Interviewer: How does the starting design, a 67-residue minibinder, sit on its target, a serine acetyltransferase from Bacillota?

The target sequence is: MLFKRRRKIAEVILQKDPACRNLFEAMFLYPAVTALLSHERAHRLYLKGHTTWARWISHRSRNKTGIEIHPGARIGERLFIDHGTGVVIGETAVIGDDVTIYHGVTLGGRGKSKTKRHPTIGHRVLLGAGSTVLGPIVVGDDAKVGAGAVVLDPVPAHATVVGIPAEVVHQR

The starting design is: ETEAEKADNKAFQKEAEKAIKKANISQLRKALKILEEEYPGEDDPNLKAVLKKVKEVLAIKEAAANQ

The two are predicted to dock like this:
């Protein structure tokens, strides 16, 4: 049922990207659809202990799409990756539902542990273009990370952070 | 296959055919590559219809471009 799953992933793009005119464009002209579908397959193999096979699928997907997602990453529902070139999502990253990721975003590791060392992204978070979130920190639900920000500390829910290093901007 | 599923398949295929006819050669080649590489052996009527139509329209447009 991979073709039905491709359609379902692509419907998110049709809803979110005003430049997308129809489902055919969403399904076949948006590399993020291929990357997410490939990741679902790679992640299942990873959980079964078939890590080498999982890594090959993710490597092939990265070559085709410019989007790097480690097979270990846990991704929720309806992730929207806009453009996607240069996105890197590390092995222990956790991403909630309805998250938006722009191009060039990095969810990177910090420290030498083989366990949780990548970020946890809450629901409905927006990660601005070229932003970097490092380490096993939490970005709370509904937070916004400004373009180009480098996030090294936890981000409260509903907060907006900008800059290098990223700091909370308290606005109403 | 339920009546709701048949109706959804028919609507999907009708809209896909419209989009395929409007697509340029580059877009059709990208779609064909995905359709051929990502779904070997999958038995889905929407997949089969889209693949057939992409091949048909691509062949027509390539022939016209080579005149």
């Amino acid at each position: 049922m991979l073709f039905k799953r491709r359609r379902k992933i692509a419907e998110v793009i049709l809803q979110k990207d005003p430049a997308c005119r129809n489902l055919f464009e969403a399904m076949f002209l948006y590399p993020a659809v291929t990357a997410l579908l490939s990741h679902e397959r790679a992640h299942r193999l990873y959980l079964k202990g078939h890590t080498t096979w999982a890594r090959w699928i993710s490597h092939r997907s990265r070559n085709k799409t410019g989007i790097e997602i480690h097979p270990g990453a846990r991704i929720g529902e309806r992730l929207f990756i806009d453009h996607g070139t240069g996105v890197v999502i590390g092995e222990t990253a956790v991403i909630g539902d309805d998250v938006t990721i722009y191009h060039g975003v990095t969810l990177g590791g910090r420290g030498k542990s083989k366990t949780k060392r990548h970020p946890t992204i809450g629901h409905r978070v927006l990660l601005g273009a070229g932003s970097t979130v490092l380490g096993p920190i939490v970005v709370g639900d509904d937070a916004k990370v400004g373009a180009g920000a480098v996030v090294l500390d936890p981000v409260p829910a509903h907060a907006t952070v900008v800059g290098i290093p990223a700091e909370v901007v308290h606005q109403r | 296959e339920t009546e709701a599923e048949k109706a959804d398949n028919k609507a999907f295929q009708k809209e896909a055919e419209k989009a395929i006819k409007k697509a340029n050669i580059s877009q059709l080649r990208k779609a064909l590559k995905i359709l051929e590489e990502e779904y070997p052996g999958e038995d889905d009527p929407n997949l089969k219809a889209v693949l057939k139509k992409v091949k048909e329209v691509l062949a027509i447009k390539e022939a016209a471009a080579n005149q």

Designer: Its three helices cover a hydrophobic patch around the target's F3, F24 and F28. Binder F12 rests against target F3, R7, L23 and M27, while binder Y39 touches target L2, F3, R6 and L37 and hydrogen-bonds to R6. Binder D8, E37 and E38 form salt bridges with the target's basic side chains. All structures and binding outcomes here are computational estimates, and none has been measured.

Interviewer: Does the first round, F12→M/I20→M/L47→F, gain affinity?

Designer: No, predicted affinity falls sharply, and no reliable pose emerges. Originally, binder I20 touches target F24, and binder F12 and L47 share target F3. Losing the well-connected F12 ring may be costly, but the substitutions cannot be separated.

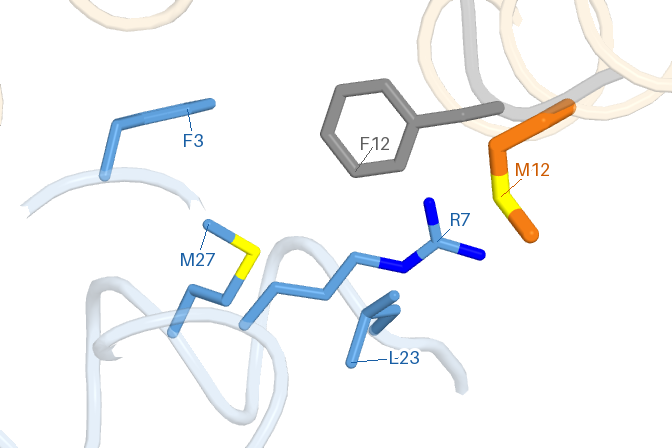
Binder F12→M is overlaid on the earlier pose, with the old side chain gray, the new one orange, and target F3, R7, L23 and M27 blue. These views use one predicted model apiece and draw its polar contacts as dashes; some don't hold up in repeat predictions, and the text doesn't count them.

Interviewer: Is the effect of F12→D/L28→W/Y39→E positive, negative, or null?

Designer: Strongly negative in the prediction, with no dependable placement. Binder L28 only grazes target F24, but F12 and Y39 both cover target F3. Carboxylates are probably poor replacements, since burying charge against a hydrophobic surface is expensive.

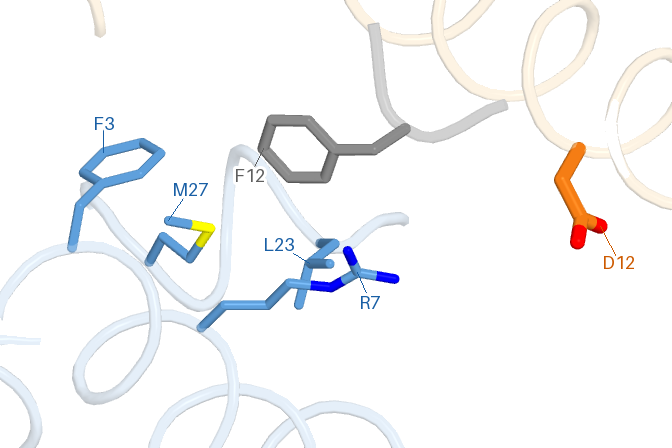
Binder F12→D is overlaid on the earlier pose beside target F3, R7, L23 and M27.

Interviewer: Should A19→Y/K30→A/E38→D be considered a downgrade?

Designer: Yes, a predicted downgrade. Binder Y19 keeps target N22 but loses F24, and binder A30 hardly reaches target L29. Binder D38 bridges to target R6 and K64, where glutamate pairs with R41 and K64. Binder L35 gains target F3, but the lost packing may outweigh that.

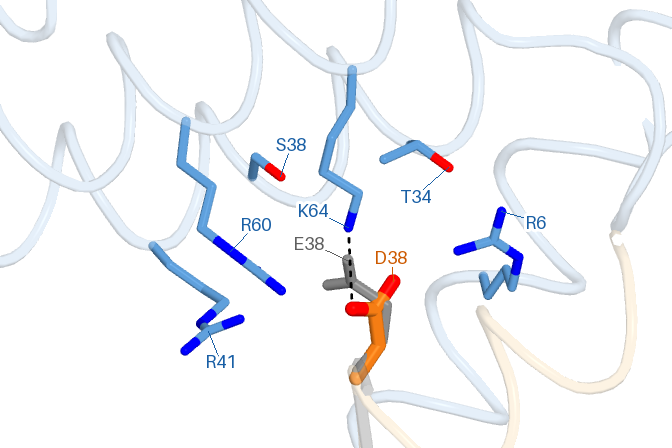
Binder E38→D is shown with target R6, T34, R41 and K64.

Interviewer: Does K30→Q/L35→H/Y39→R improve affinity?

Designer: No, computed affinity drops steeply, and the pose is uncertain. In the working design, binder K30 meets target L29, and L35 meets target F28. More polar side chains at 35 and 39 plausibly spoil the packing, and arginine might also repel target R6.

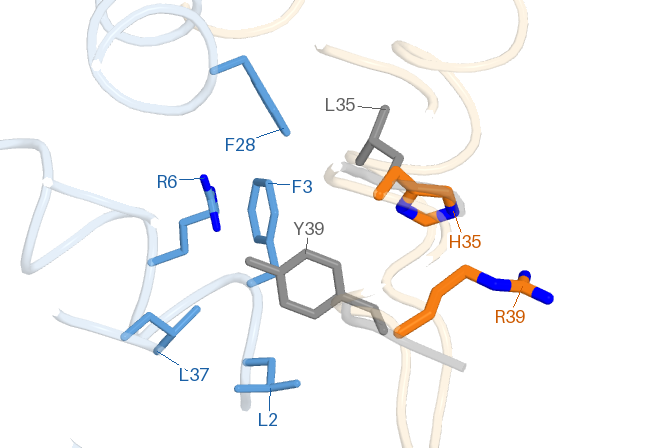
Binder Y39→R and L35→H appear with target L2, F3, R6, F28 and L37.

Interviewer: Which way does E42→V/D44→Y/L47→F move affinity, if at all?

Designer: Far downward, by prediction, leaving no credible pose. All the original residues touch target F3, and binder E42 also hydrogen-bonds to the backbone of target L2 and F3. Valine's side chain cannot do that, which may contribute.

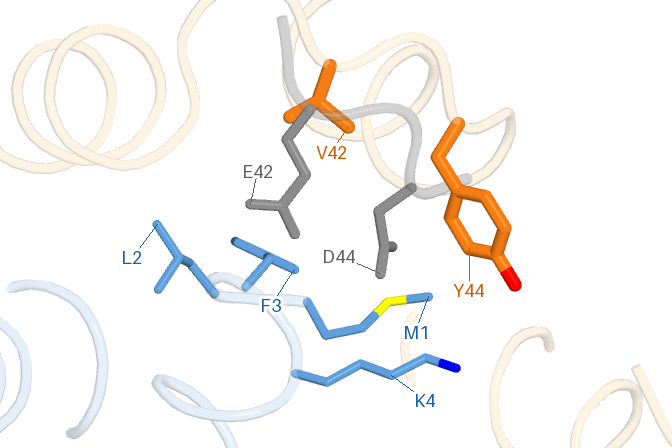
Binder E42→V and D44→Y are overlaid on the earlier pose near target M1, L2, F3 and K4.

Interviewer: Is D8→H/A31→F/E42→A a step down?

Designer: Yes, a large predicted one, with the placement unresolved. It removes the acids that pair with target R7 and the target's N-terminal backbone. Binder A31 also fits against target F24 and F28, where a phenyl ring may lack room.

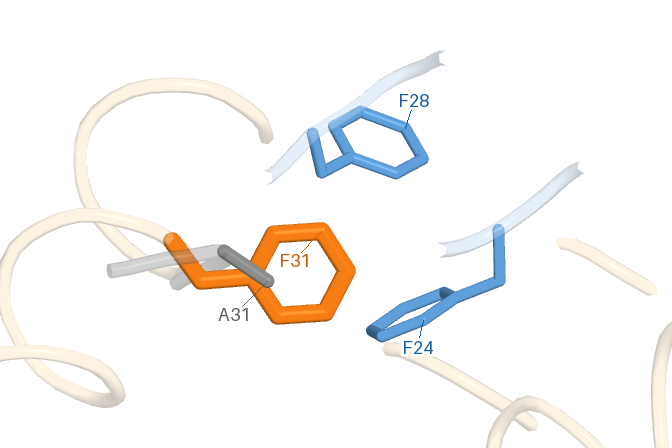
Binder A31→F is shown beside target F24 and F28.

Interviewer: Does F12→I/A31→S/Y39→F bring a gain in affinity?

Designer: No, a heavy loss is predicted, without a trustworthy pose. Binder position 12 loses its ring, 31 becomes polar beside target F24 and F28, and 39 loses the hydroxyl that probably bonds to target R6. Any of these could matter.

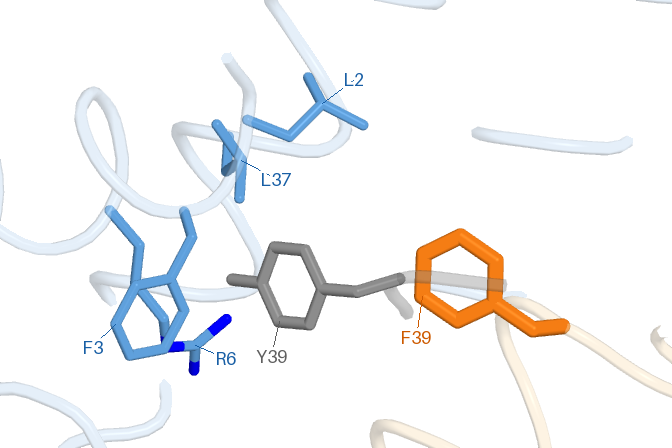
Binder Y39→F is overlaid on the earlier pose with target L2, F3, R6 and L37.

Interviewer: Is I20→M/A23→L/N46→D positive, negative, or null?

Designer: Positive for predicted affinity, so it becomes the working design. Where binder A23 only brushes target F24, leucine lies against F24 and E25. Binder M20 keeps its contact with F24, and position 46 moves from target F3 to L2.

The pose shifts too. Binder A16 reaches target F24, D8 reaches target M1, and N9 hydrogen-bonds to the target's L2 backbone. Binder F12, I34 and Y39 give up packing against target L23, R6 and L2, respectively. Fuller burial of target F24 is a plausible reason for the gain, though no substitution can take sole credit.

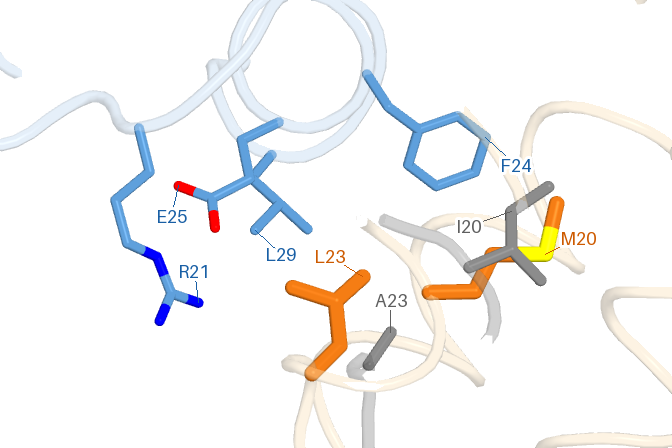
Binder A23→L and I20→M appear with target R21, F24, E25 and L29.

Interviewer: Is I34→V/E38→D/L47→F a downgrade from that design?

Designer: No, a predicted upgrade, and these substitutions also carry forward. In the shifted pose, binder E38 bridges only to target R6. The shorter D38 pairs with R6 and K64, and both touches and hydrogen-bonds to target T34. Binder V34 keeps target F28, and F47 sets a ring against target F3.

Binder Y39 picks up packing with target R6. Meanwhile binder K22 and A31 lose their packing with target R21 and F28, respectively, and binder E37 loses its salt bridge to K64. The richer polar network and aromatic pairing may compensate. E38→D and L47→F each appear in earlier losing rounds, so a combination's result need not apply to each member.

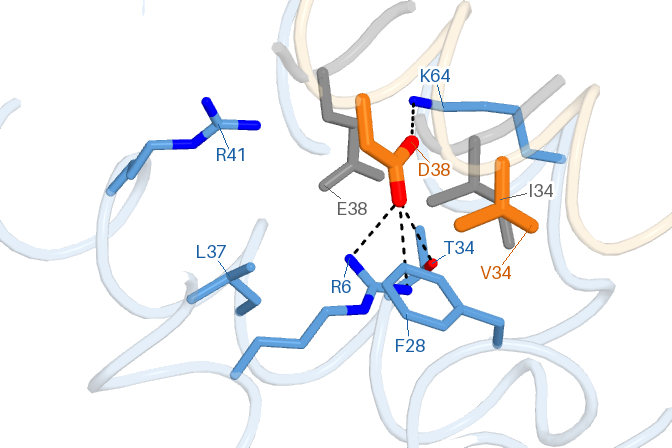
Binder E38→D and I34→V appear with target R6, F28, T34 and K64.

Interviewer: Does K22→D/Q27→M/A31→D raise affinity?

Designer: No, modelled affinity is much lower, with no convincing pose. Binder K22 only skims target R21, Q27 rests on target L29, and A31 on target F24. I suspect that a charge at 31 suits that ring poorly.

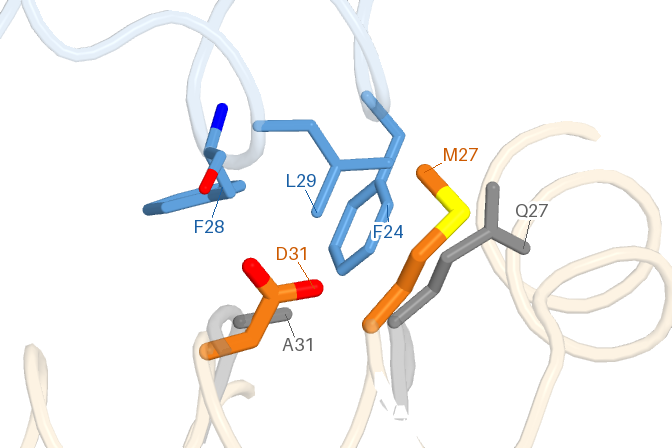
Binder A31→D and Q27→M are overlaid on the earlier pose with target F24, F28 and L29.

Interviewer: Is the effect of D8→R/F12→V/D46→P positive, negative, or null?

Designer: Negative, as predicted, and the binder sits differently. Its R8 lies near the like-charged target K144, V12 touches target K144 and T160, and P46 touches target V88. Losing the salt bridge to target R7 and the ring against target F3 may release the original site.

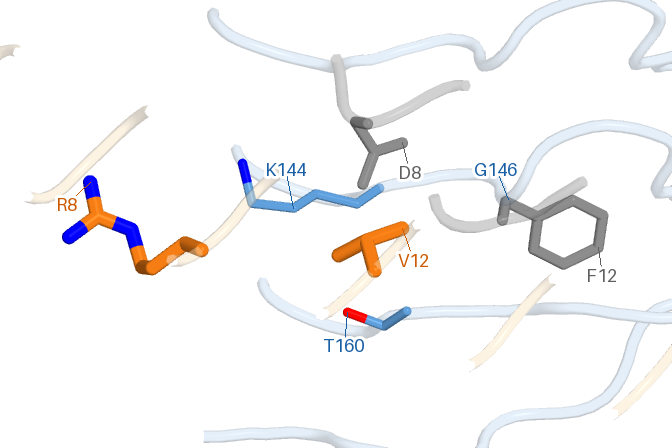
Binder F12→V and D8→R appear near target K144, G146 and T160, with the old binder overlaid on the new pose.

Interviewer: Should we count N9→V/Q27→Y/D44→L as a downgrade?

Designer: Yes, a severe one in the prediction. Binder V9 loses asparagine's hydrogen bond to the target's L2 backbone. Binder Y27 retains target L29, while L44 loses an already faint contact with target L2. The missing hydrogen bond is the clearest suspect.

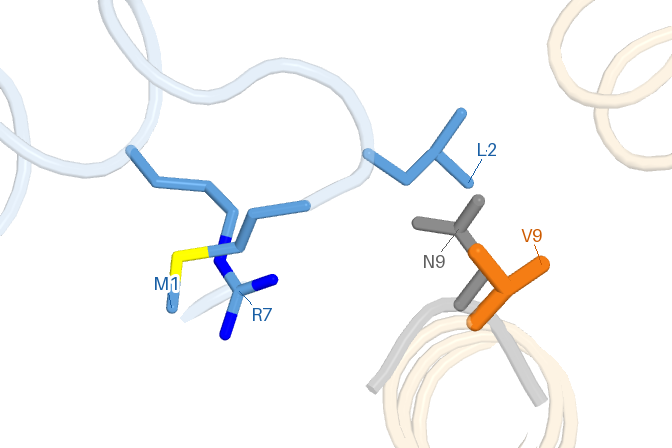
Binder N9→V is shown with target M1, L2 and R7.

Interviewer: Is N9→M/Q27→L/L35→V a gain-of-affinity combination?

Designer: No, expected affinity falls a long way. Binder M9 trades the backbone hydrogen bond for contact with target F3, L27 scarcely reaches target L29, and V35 keeps target F28 but loses F3. Other contacts rearrange, including a new hydrogen bond from binder D44 to the target's F3 backbone, apparently without making up the loss.

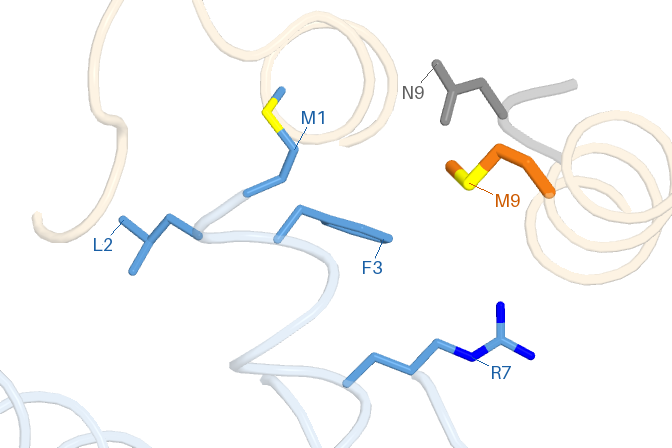
Binder N9→M is shown with target M1, L2, F3 and R7.

Interviewer: Does F12→W/A16→I/Y39→D help, hurt, or do nothing?

Designer: It hurts predicted affinity badly, and no pose is dependable. Larger residues may crowd binder F12's site by target F3 and A16's site on target F24. Aspartate at 39 might attract target R6, but cannot cover F3 as tyrosine does.

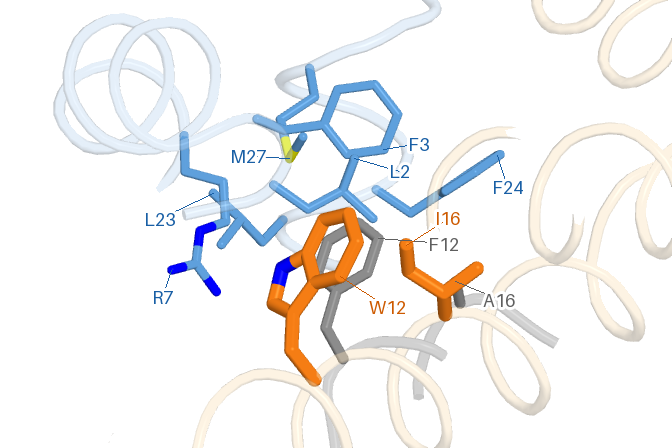
Binder F12→W and A16→I appear with target F3, R7, F24 and M27.

Interviewer: Is N9→M/F12→L/V34→D a step down from the working design?

Designer: Yes, a big predicted step, with the placement uncertain. It removes the amide linked to the target's L2 backbone and a ring covering target F3. It also puts charge where binder V34 meets target F28. Each could contribute.

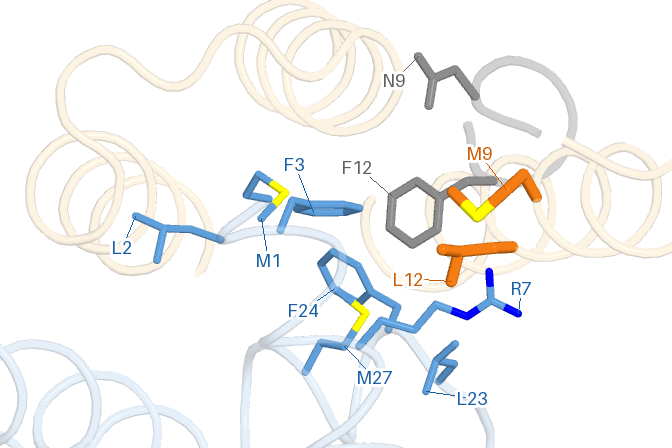
Binder F12→L and N9→M appear with target L2, F3, R7 and M27.

Interviewer: Does N9→R/F12→L/K30→A improve affinity?

Designer: No, computed affinity is far weaker, again without a reliable pose. Binder K30 hardly touches target F28 and L29, so I suspect the changes to N9's hydrogen bonding and F12's packing. Arginine may also be unwelcome near target R7.

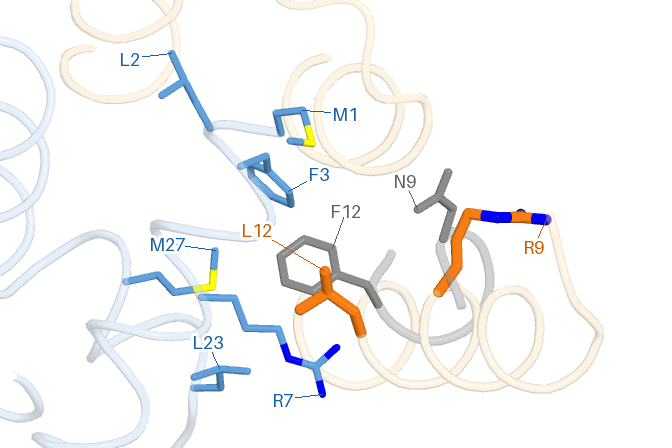
Binder F12→L and N9→R appear with target L2, F3, R7 and M27.

Interviewer: Is E15→S/G41→I/F47→Y positive, negative, or null?

Designer: Negative for predicted affinity. Binder positions 15 and 41 have no consistent target contact before or after, and Y47 still meets target F3. However, binder D38 loses its hydrogen bond to target T34, and Y39 its packing against target R6. The substituted residues' own contacts do not explain why.

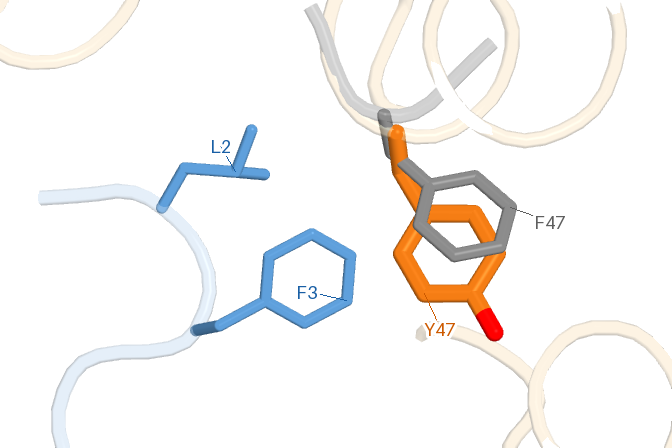
Binder F47→Y is shown beside target L2 and F3.

Interviewer: Should L23→Y/D38→Y/Y39→F be considered a downgrade?

Designer: Yes, a major predicted downgrade, with no settled pose. Tyrosine at 38 cannot reproduce the salt bridges to target R6 and K64, a likely cost. The other substitutions may disturb binder L23's fit on target F24 and E25, and Y39's on target F3 and R6.

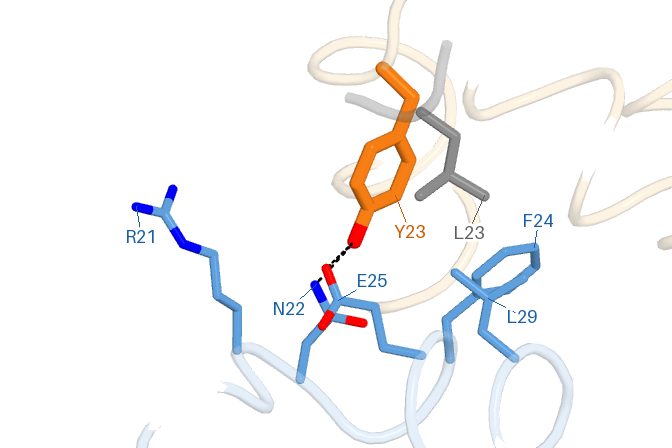
Binder L23→Y is shown with target R21, N22, F24, E25 and L29.

Interviewer: Which design comes out best overall?

Designer: The one combining I20→M/A23→L/N46→D with I34→V/E38→D/L47→F. It is predicted to bind far better than the start, and its interface is modelled with confidence.

Its sequence is: ETEAEKADNKAFQKEAEKAMKKLNISQLRKALKVLEEDYPGEDDPDFKAVLKKVKEVLAIKEAAANQ

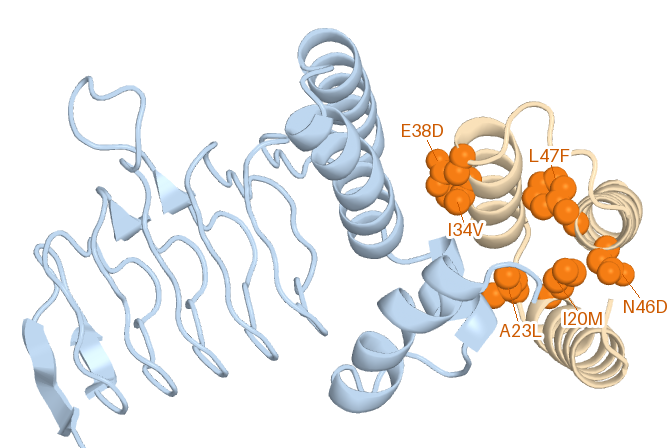
The whole final complex shows the target in pale blue, the binder in pale orange, and side chains that differ from the start as orange spheres.

Interviewer: What does this target want from a binder?

Designer: The predictions favor hydrophobic cover for its phenylalanines. Target F3 takes the binder's aromatic F12, Y39 and F47, supported by aliphatic L35 and V50. Target F24 takes binder M20 and L23, with small alanines at 16, 19 and 31. Target F28 takes binder V34 and L35.

Around that patch, they favor well-placed polar groups: binder D8 for target R7, binder N9 for the target's L2 backbone, and binder D38 for target R6, K64 and T34.

Because every round changes several residues, these preferences are inferences. The predictions argue against replacing binder F12 or Y39, even with other aromatics, giving up the amide at 9, or removing the acids at 8 and 38. They also discourage bulk at 31, and polar or charged side chains at 31, 34 and 35, where the binder meets the target's rings.